Designing a minibinder for a staphylococcal DUF1829 domain-containing protein

How does a small protein recognize a surface where an open strand edge, exposed aromatic rings and charges of both signs lie side by side? Backbone groups need hydrogen bond partners, rings favor nonpolar cover, and charges are costly to bury unpaired. This is the problem posed by a site on the target, a DUF1829 domain-containing protein from Staphylococcus. The structures here are computed, and each change in binding is a prediction rather than a measurement.

Target sequence, possibly one domain of the protein: ALHDFVLAISDISNLSILKKENIKSLFKDEVIQYFLRNRNIYPNIFPEFKVEGKSKLTHSFEAVFPDKTTEYVKTIKHLNTNSAKNALFDWDDVEEYRSKTYDSNARLNIITINSDDTSESVLTMLSQYNVDILSFDNKKQLEKNSAIYRSLGA

Starting binder, 84 residues: MKRIILVARKKEDGKEVYYVISEDEGEPTLRRASPDDPELKEFLKENPDATVDNPALFLRVYFYLRMGISLEEAKRIVEERRRR

Modelled complex:
């Protein structure tokens, strides 16, 4: 009986290690798990939403918060010029959905691991398109001062 | 397989435009659909009440449906929040 108990604990530990390593390989999964573990703050999160754009390409948004305003989320661990341009293309490609009538208040939020590592020119470019940039390492910003937080209805 | 869950209809430049959310094993995709799309026509025939009249509310209604709220209640909640 005691040996069986010890073996069972060991097997559970091994499974946890394997799952943990798989989760570490994807920044987007870590961000989504943070939101899901904090449903007291983010009760209306909808993870994984796809939108077919006018280009007929399908774009994935890692989360949508559909409260007072509709806040779309893309996760980009290391935000640079190319990844910012790609995010803007995706956002523009779905413009018909957000600008013409059916959700004029929709906004894009890019969650990066640390926005201090993002050049000022990239930050300025994204702000001109009304795209917010949030640091995942700054949970106070996410929880109190983000567009996502301000969109939450009570 | 993939199936339509909710539809929004809007008139743009004199033409009917449809927006469709479909789910494939729980994964939703939003797309624009032709009025001639046979899958859309069949869905509307079977589900005359599943059209959101105000397309600006479409995504919010859908997300409430995913949380288990009825379509009628989801539409009511979204309209009440819009006024405030």
């Amino acid at each position: 009986a005691l040996h069986d108990f010890v073996l069972a604990i060991s097997d559970i530990s091994n499974l946890s290690i394997l799952k943990k390593e798989n989760i570490k390989s994807l920044f987007k999964d870590e961000v989504i798990q943070y939101f899901l573990r904090n449903r007291n703050i983010y009760p209306n999160i909808f993870p994984e939403f796809k939108v077919e754009g006018k280009s007929k390409l399908t774009h994935s948004f890692e989360a949508v918060f559909p409260d007072k305003t509709t806040e779309y989320v893309k996760t980009i661990k290391h935000l640079n010029t190319n990844s910012a341009k790609n995010a803007l293309f995706d956002w523009d490609d779905v413009e018909e959905y957000r600008s013409k009538t059916y959700d004029s208040n929709a906004r894009l939020n890019i969650i990066t691991i640390n926005s201090d590592d993002t050049s000022e020119s990239v930050l300025t470019m994204l702000s001109q398109y009304n795209v917010d940039i949030l640091s995942f390492d700054n949970k106070k910003q996410l929880e109190k001062n983000s567009a996502i937080y301000r969109s939450l209805g009570a | 397989m993939k199936r339509i869950i909710l539809v929004a209809r809007k008139k743009e430049d004199g033409k009917e435009v449809y927006y469709v959310i479909s789910e494939d094993e729980g994964e939703p995709t939003l797309r624009r659909a032709s009025p001639d799309d046979p899958e859309l026509k069949e869905f509307l025939k079977e589900n005359p009440d599943a059209t959101v009249d105000n397309p600006a509310l479409f995504l919010r209604v859908y997300f409430y449906l995913r949380m288990g709220i009825s379509l009628e209640e989801a539409k009511r909640i979204v309209e009440e929040r819009r006024r405030r």

At the start, the binder's third strand pairs with the backbone of target K50 and E52, while its second helix lies against target F46, F49, V64 and P66. Each candidate is built from and compared with the parent sequence, meaning the best design so far.

1. What does E27Y do on the binder's third strand? The candidate is predicted to bind about as well as the parent sequence, which is retained. Binder E27 forms a salt bridge with target K50, whereas tyrosine rests against target E48. The new packing may offset the lost charge pair.

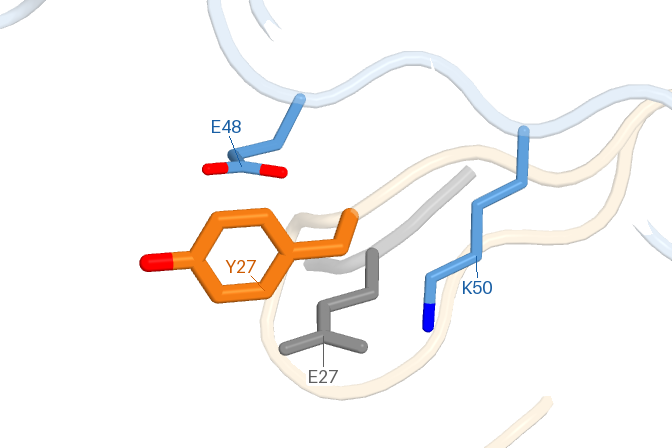
E27Y is shown with the old side chain in gray, the new one in orange, and target E48 and K50 in blue. Each close-up shows one of several predicted models, with close polar atoms joined by dashes; the discussion ignores those that don't recur across predictions.

2. How do L59K and R66I fare together on the second helix? They give a candidate predicted to bind worse. In the parent sequence, L59 touches target F49 and R66 lies against target F46. The candidate has no reliable modelled position on the target. A charge beside an aromatic ring may be costly, but either substitution could be responsible.

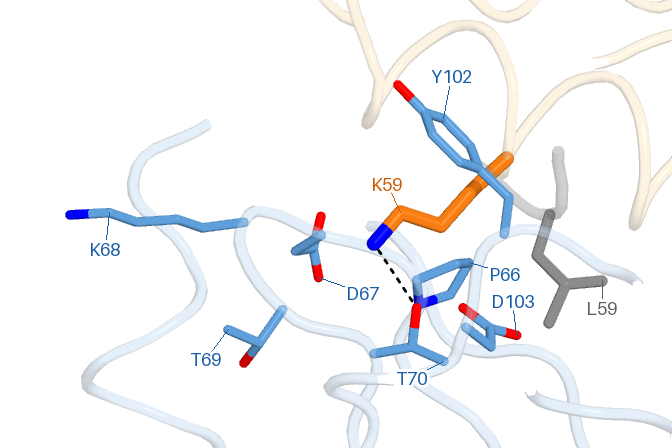
L59K appears with target residues including P66, D67, T70 and Y102.

3. What follows from R81H on the third helix? Predicted binding is far worse. Binder R81 makes a salt bridge with target D67, which the shorter, mostly neutral histidine would probably struggle to keep. That remains an inference, because the new complex is too uncertain to inspect.

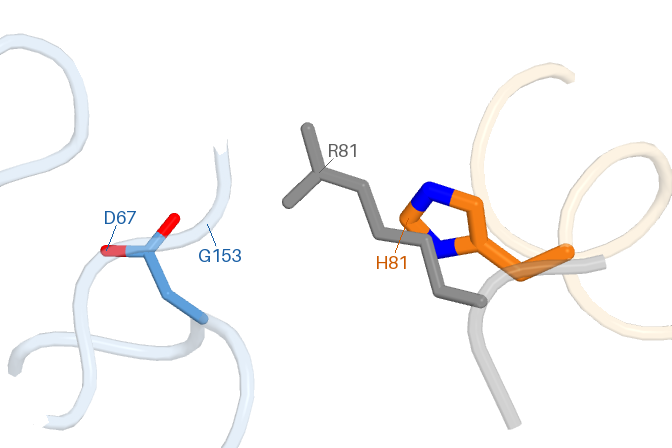
R81H is overlaid on the earlier complex, with target D67 and G153.

4. Can the second helix take Y62R? This candidate is predicted to bind far worse. Binder Y62 lies against target F46, and the model cannot place the arginine version with confidence. A flexible, charged side chain plausibly covers that nonpolar ring less well than tyrosine does.

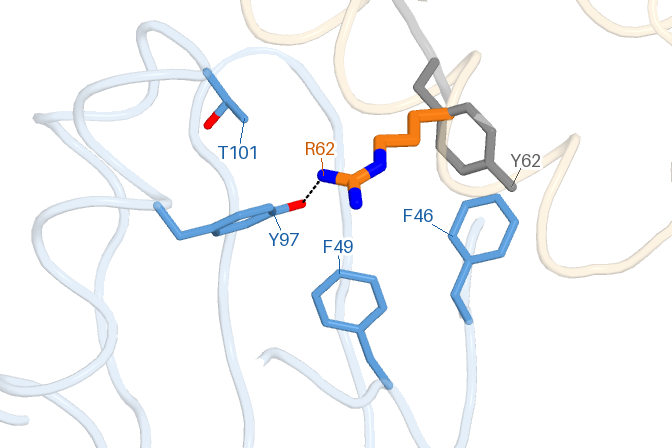
Y62R is drawn with target F46, F49, Y97 and T101.

5. What happens with P28Q on the third strand and A56V on the second helix? Together they make predicted binding far worse. Binder P28 touches target F46 and F49 and shares a backbone hydrogen bond with target K50, while binder A56 bonds to the backbone of target Y102. Larger side chains might crowd these close approaches, but no dependable structure emerges to show it.

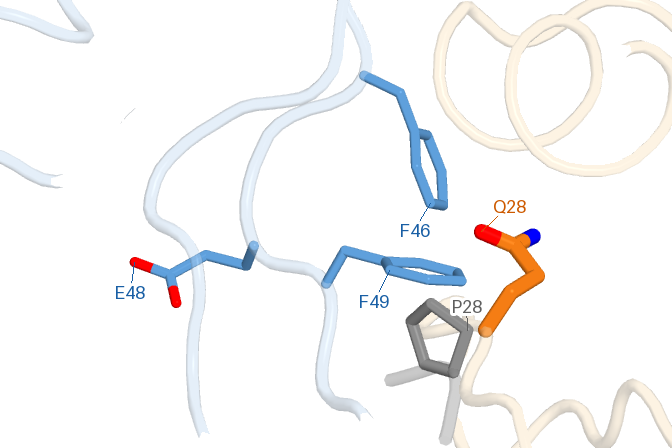
P28Q is superimposed on the earlier complex, with target F46, E48 and F49.

6. What about P28G and A56S at the same positions? The candidate is predicted to bind far better and becomes the parent sequence. Binder G28 gives up proline's aromatic contacts but keeps the backbone bond to target K50. Binder S56 keeps its bond to target Y102 and adds both packing and a backbone bond with target D103. Elsewhere, target K100 gains a salt bridge with binder E12 and contact with binder K10, although binder E27 nears the like charge of target E48 and binder R60 leaves target P66. Small residues may let the backbones settle together, but neither substitution can be credited alone.

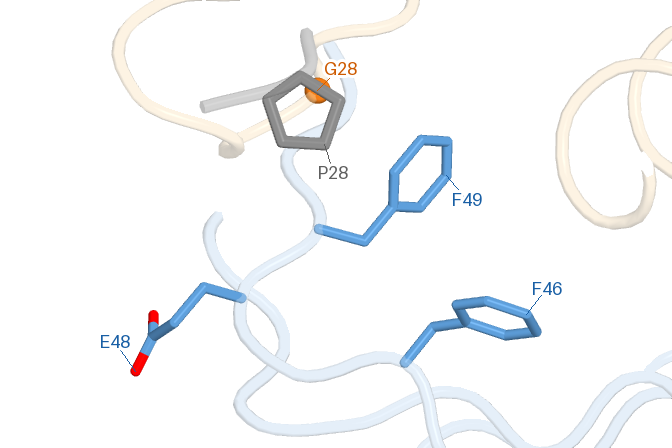
P28G is shown with target F46, E48 and F49.

7. How does the third strand respond to E27P and L30H? The result is predicted to bind far worse. In the parent sequence, E27 pairs its charge with target K50, and L30 touches target V51 while bonding to the backbone of target K50 and E52. The new arrangement is uncertain. Proline removes the charge and may distort the strand, while histidine brings polarity to a nonpolar contact.

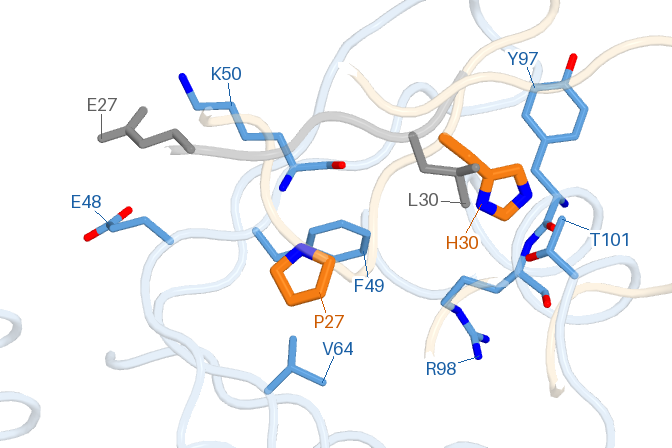
E27P and L30H are overlaid on the earlier complex, with target residues including E48, F49, K50 and Y97.

8. What do S56D and R60L do to the second helix? The candidate is predicted to bind worse. Binder D56 touches target Y102 but lacks serine's backbone bonds to target Y102 and D103. Binder L60 meets target P66, giving up arginine's salt bridge with target D103 and hydrogen bond to the backbone of target D67. The added packing apparently fails to repay these polar losses.

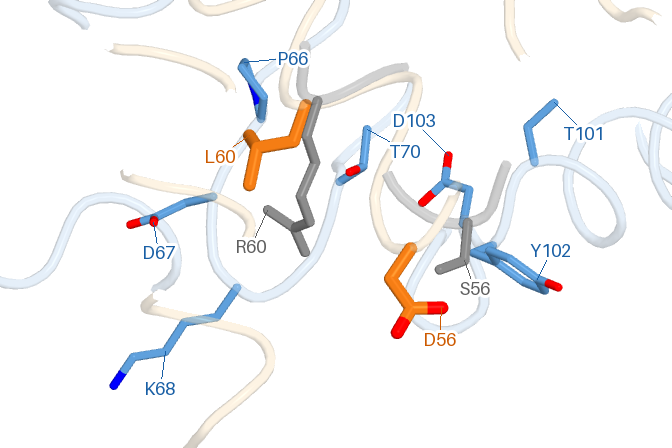
S56D and R60L appear with target residues including P66, D67, Y102 and D103.

9. What is the effect of F63A on the second helix? Predicted binding is better, and the substitution joins the parent sequence. Phenylalanine contacts target F46, F49, V64 and P66, whereas alanine contacts target N44, F46 and P66. Binder L59 and R60 now also reach target P66, suggesting that removing the ring lets the helix seat more closely.

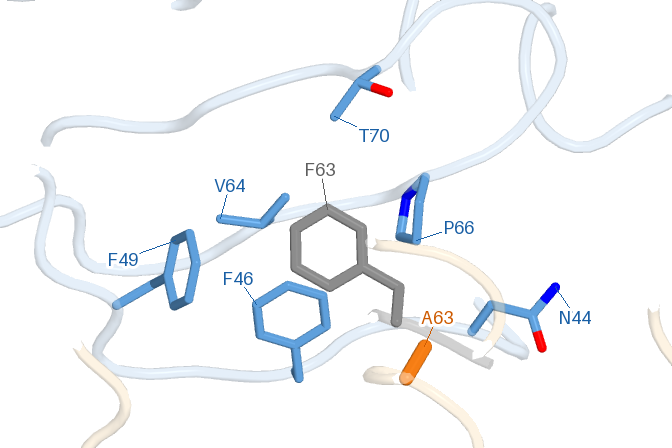
F63A is drawn with target residues including N44, F46, F49, V64 and P66.

10. What does L59A do one helical turn away? This candidate is predicted to bind far worse. Leucine lies against target F49, P66 and Y102, while alanine only grazes target F46, P66 and T70. A methyl group seems too short to fill this nonpolar space.

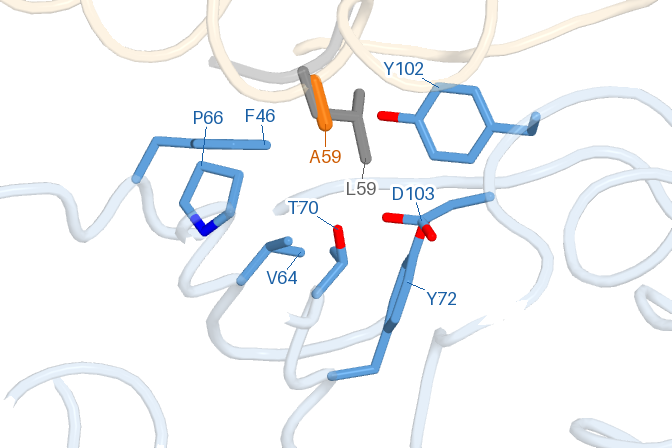
L59A is shown with target residues including F46, P66, T70 and Y102.

11. How do L30F on the third strand and P55Y on the second helix combine? Binding is predicted to be far worse. Binder L30 fits against target F49, V51 and Y102, while binder P55 just brushes target T101 and Y102. Two added rings might crowd this region, though the model offers no trustworthy complex to check.

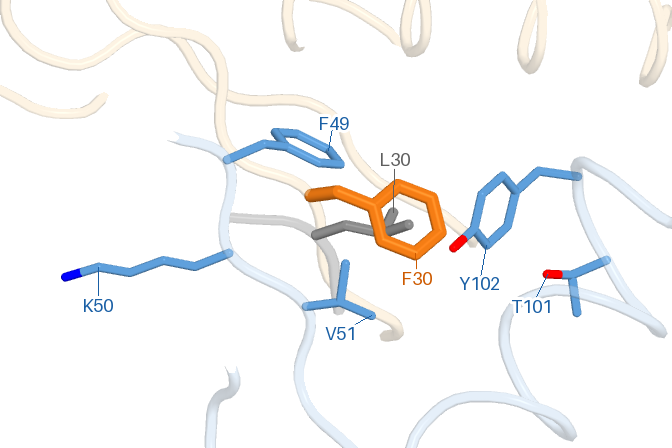
L30F is superimposed on the earlier complex, with target F49, K50, V51, T101 and Y102.

12. What if L30F comes with K10R on the first strand? The candidate is predicted to bind worse. Binder F30 preserves the strand pairing and the contacts with target F49 and V51, and trades target Y102 for Y97 and T101. Binder R10 keeps lysine's bond to the backbone of target K100 and adds packing there. Binder A63 loses target P66, which may signal a shifted fit, but the local contacts do not explain the decline.

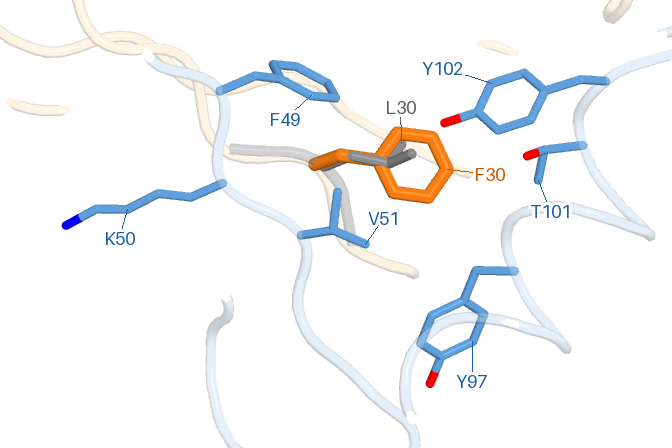
L30F appears with target residues including F49, V51, Y97 and T101.

13. How does R32Q fare on the third strand? Predicted binding is essentially unchanged, and the parent sequence keeps R32. Arginine and glutamine both lean on target Y97, so a long neutral side chain appears able to supply this contact.

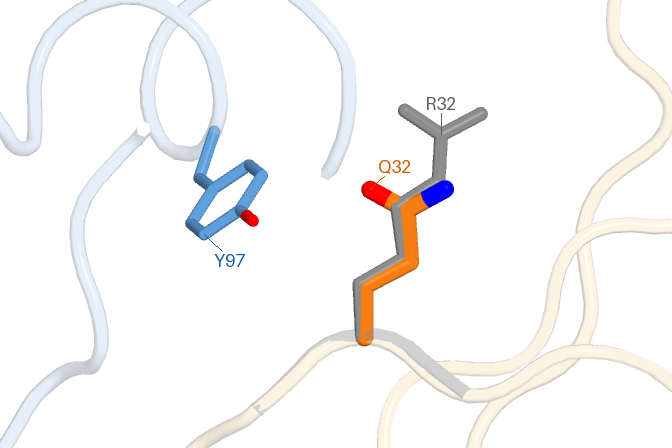
R32Q is drawn with target Y97, the earlier binder being overlaid on the new complex.

14. What comes of Y19L on the second strand? The candidate is predicted to bind better and becomes the parent sequence. Tyrosine touches target T101, whereas leucine nestles against target Y97 and Y102. Binder L30 also gains target Y97, and binder R32 adds packing with target E96 and a backbone hydrogen bond to target Y97. The compact nonpolar side chain probably helps the binder's sheet close against these rings.

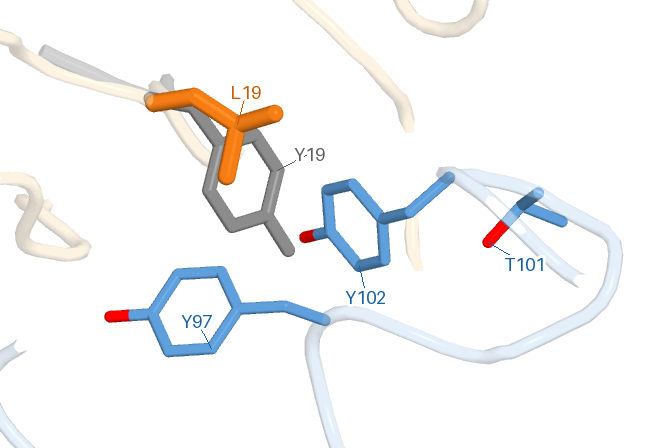
Y19L is shown with target Y97, T101 and Y102.

15. What happens when K10R is paired with A63I? The prediction is far worse binding. Binder K10 rests on target T101 and Y102, and binder A63 on target F46 and P66, but their replacements cannot be placed reliably. Branched isoleucine may obstruct the helix, although K10R is never tested alone and could contribute.

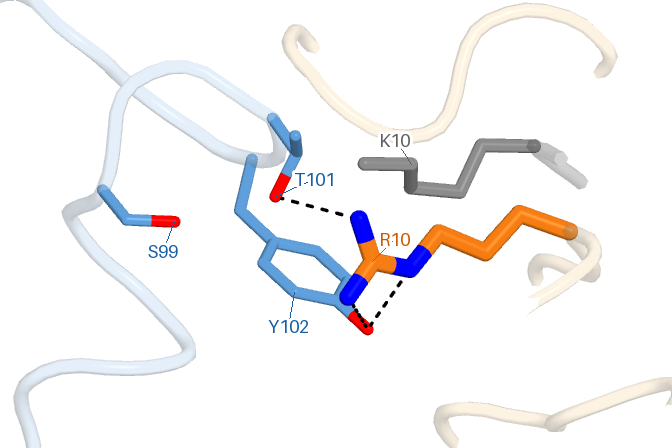
K10R appears with target S99, T101 and Y102.

16. What does reversing a charge with R32D do? This candidate is predicted to bind worse. Binder R32 now has a salt bridge with target E96. Aspartate still touches and hydrogen bonds to target Y97, but loses that bridge and sits near the negative charge of target E52. Binder L19 and L30 both lose target Y97. Since glutamine is tolerated in an earlier parent sequence, repulsion or shorter reach may matter more than the missing positive charge.

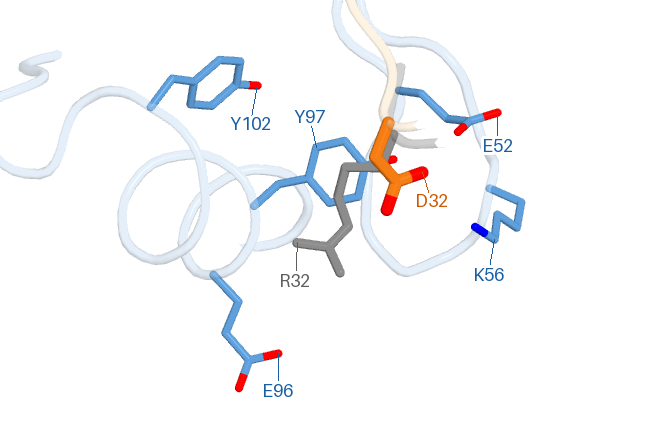
R32D is drawn with target residues including E52, E96 and Y97.

17. How does the second helix respond to M67P? Predicted binding becomes worse. Methionine only skims target R39, P43 and N44, and proline makes no lasting contact. Some contacts appear elsewhere, including a hydrogen bond from binder Y64 to target N44. However, binder L59 trades target P66 for F46, and binder R66 loses target F46 and the backbone of P47. Proline, lacking a backbone NH, may distort the helix that positions these neighbors.

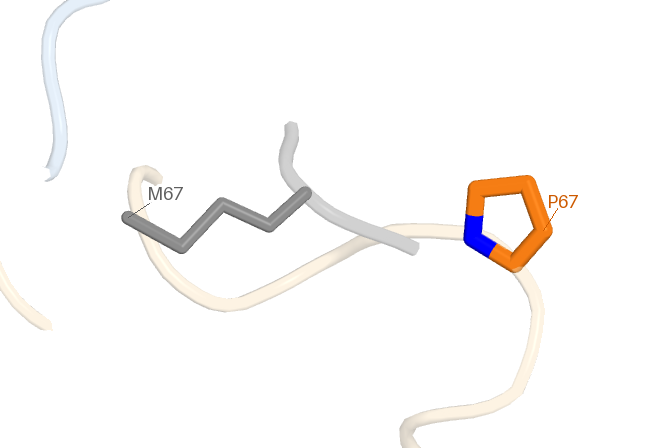
M67P is shown with the earlier binder overlaid on the new complex and no target residue near enough to draw.

18. What does A63N do on the same helix? The candidate is predicted to bind far worse. Alanine sits against target F46 and P66, while the asparagine version finds no convincing placement. Size alone is an unlikely cause, since phenylalanine fits here in earlier designs. A polar amide probably suits this nonpolar patch poorly.

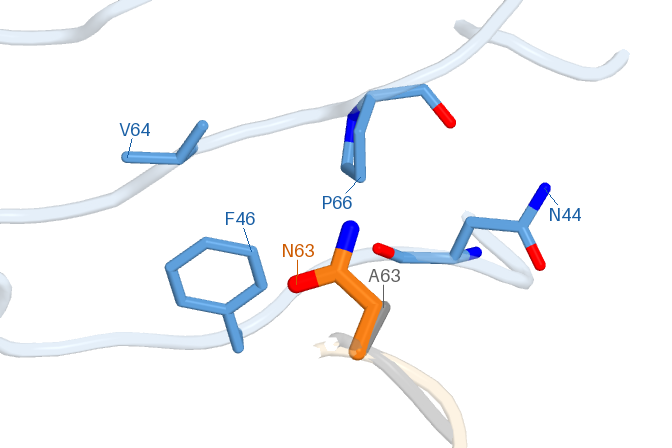
A63N is overlaid on the earlier complex, with target N44, F46, V64 and P66.

The best design is candidate 14, which carries Y19L, P28G, A56S and F63A and is predicted to bind far better than the starting binder.

Final sequence: MKRIILVARKKEDGKEVYLVISEDEGEGTLRRASPDDPELKEFLKENPDATVDNPSLFLRVYAYLRMGISLEEAKRIVEERRRR

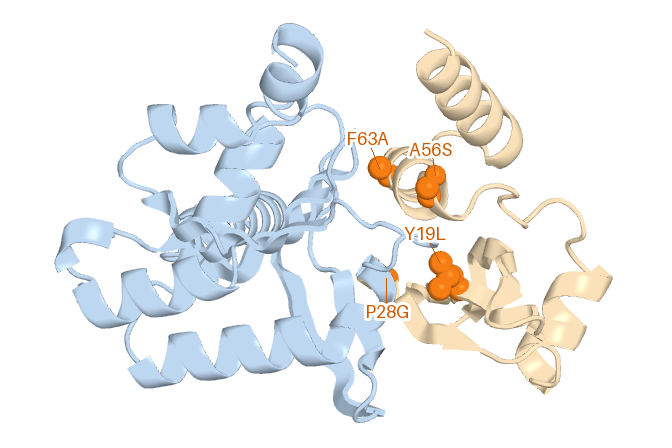
The final complex shows the target in pale blue, the binder in pale orange, and side chains that differ from the start as orange spheres.

For this target, the predictions favor a binder strand paired with the backbone of target K50 and E52, with binder L19 and L30 together covering target F49, V51, Y97 and Y102. They favor glycine at binder position 28 combined with serine at 56, and a long side chain without negative charge at 32. Binder R81 is preferred over histidine, although its salt bridge is absent from the final model.

On the second helix, the favored face has leucine at 59, tyrosine at 62 and alanine at 63 against target F46, F49 and P66, with binder R60 and R66 reaching the target's backbone. The predictions argue against shortening binder L59, putting charged or polar side chains in the middle of this face, or placing proline at 67. Rings at binder position 30 also look unpromising, though they are tested only alongside other substitutions.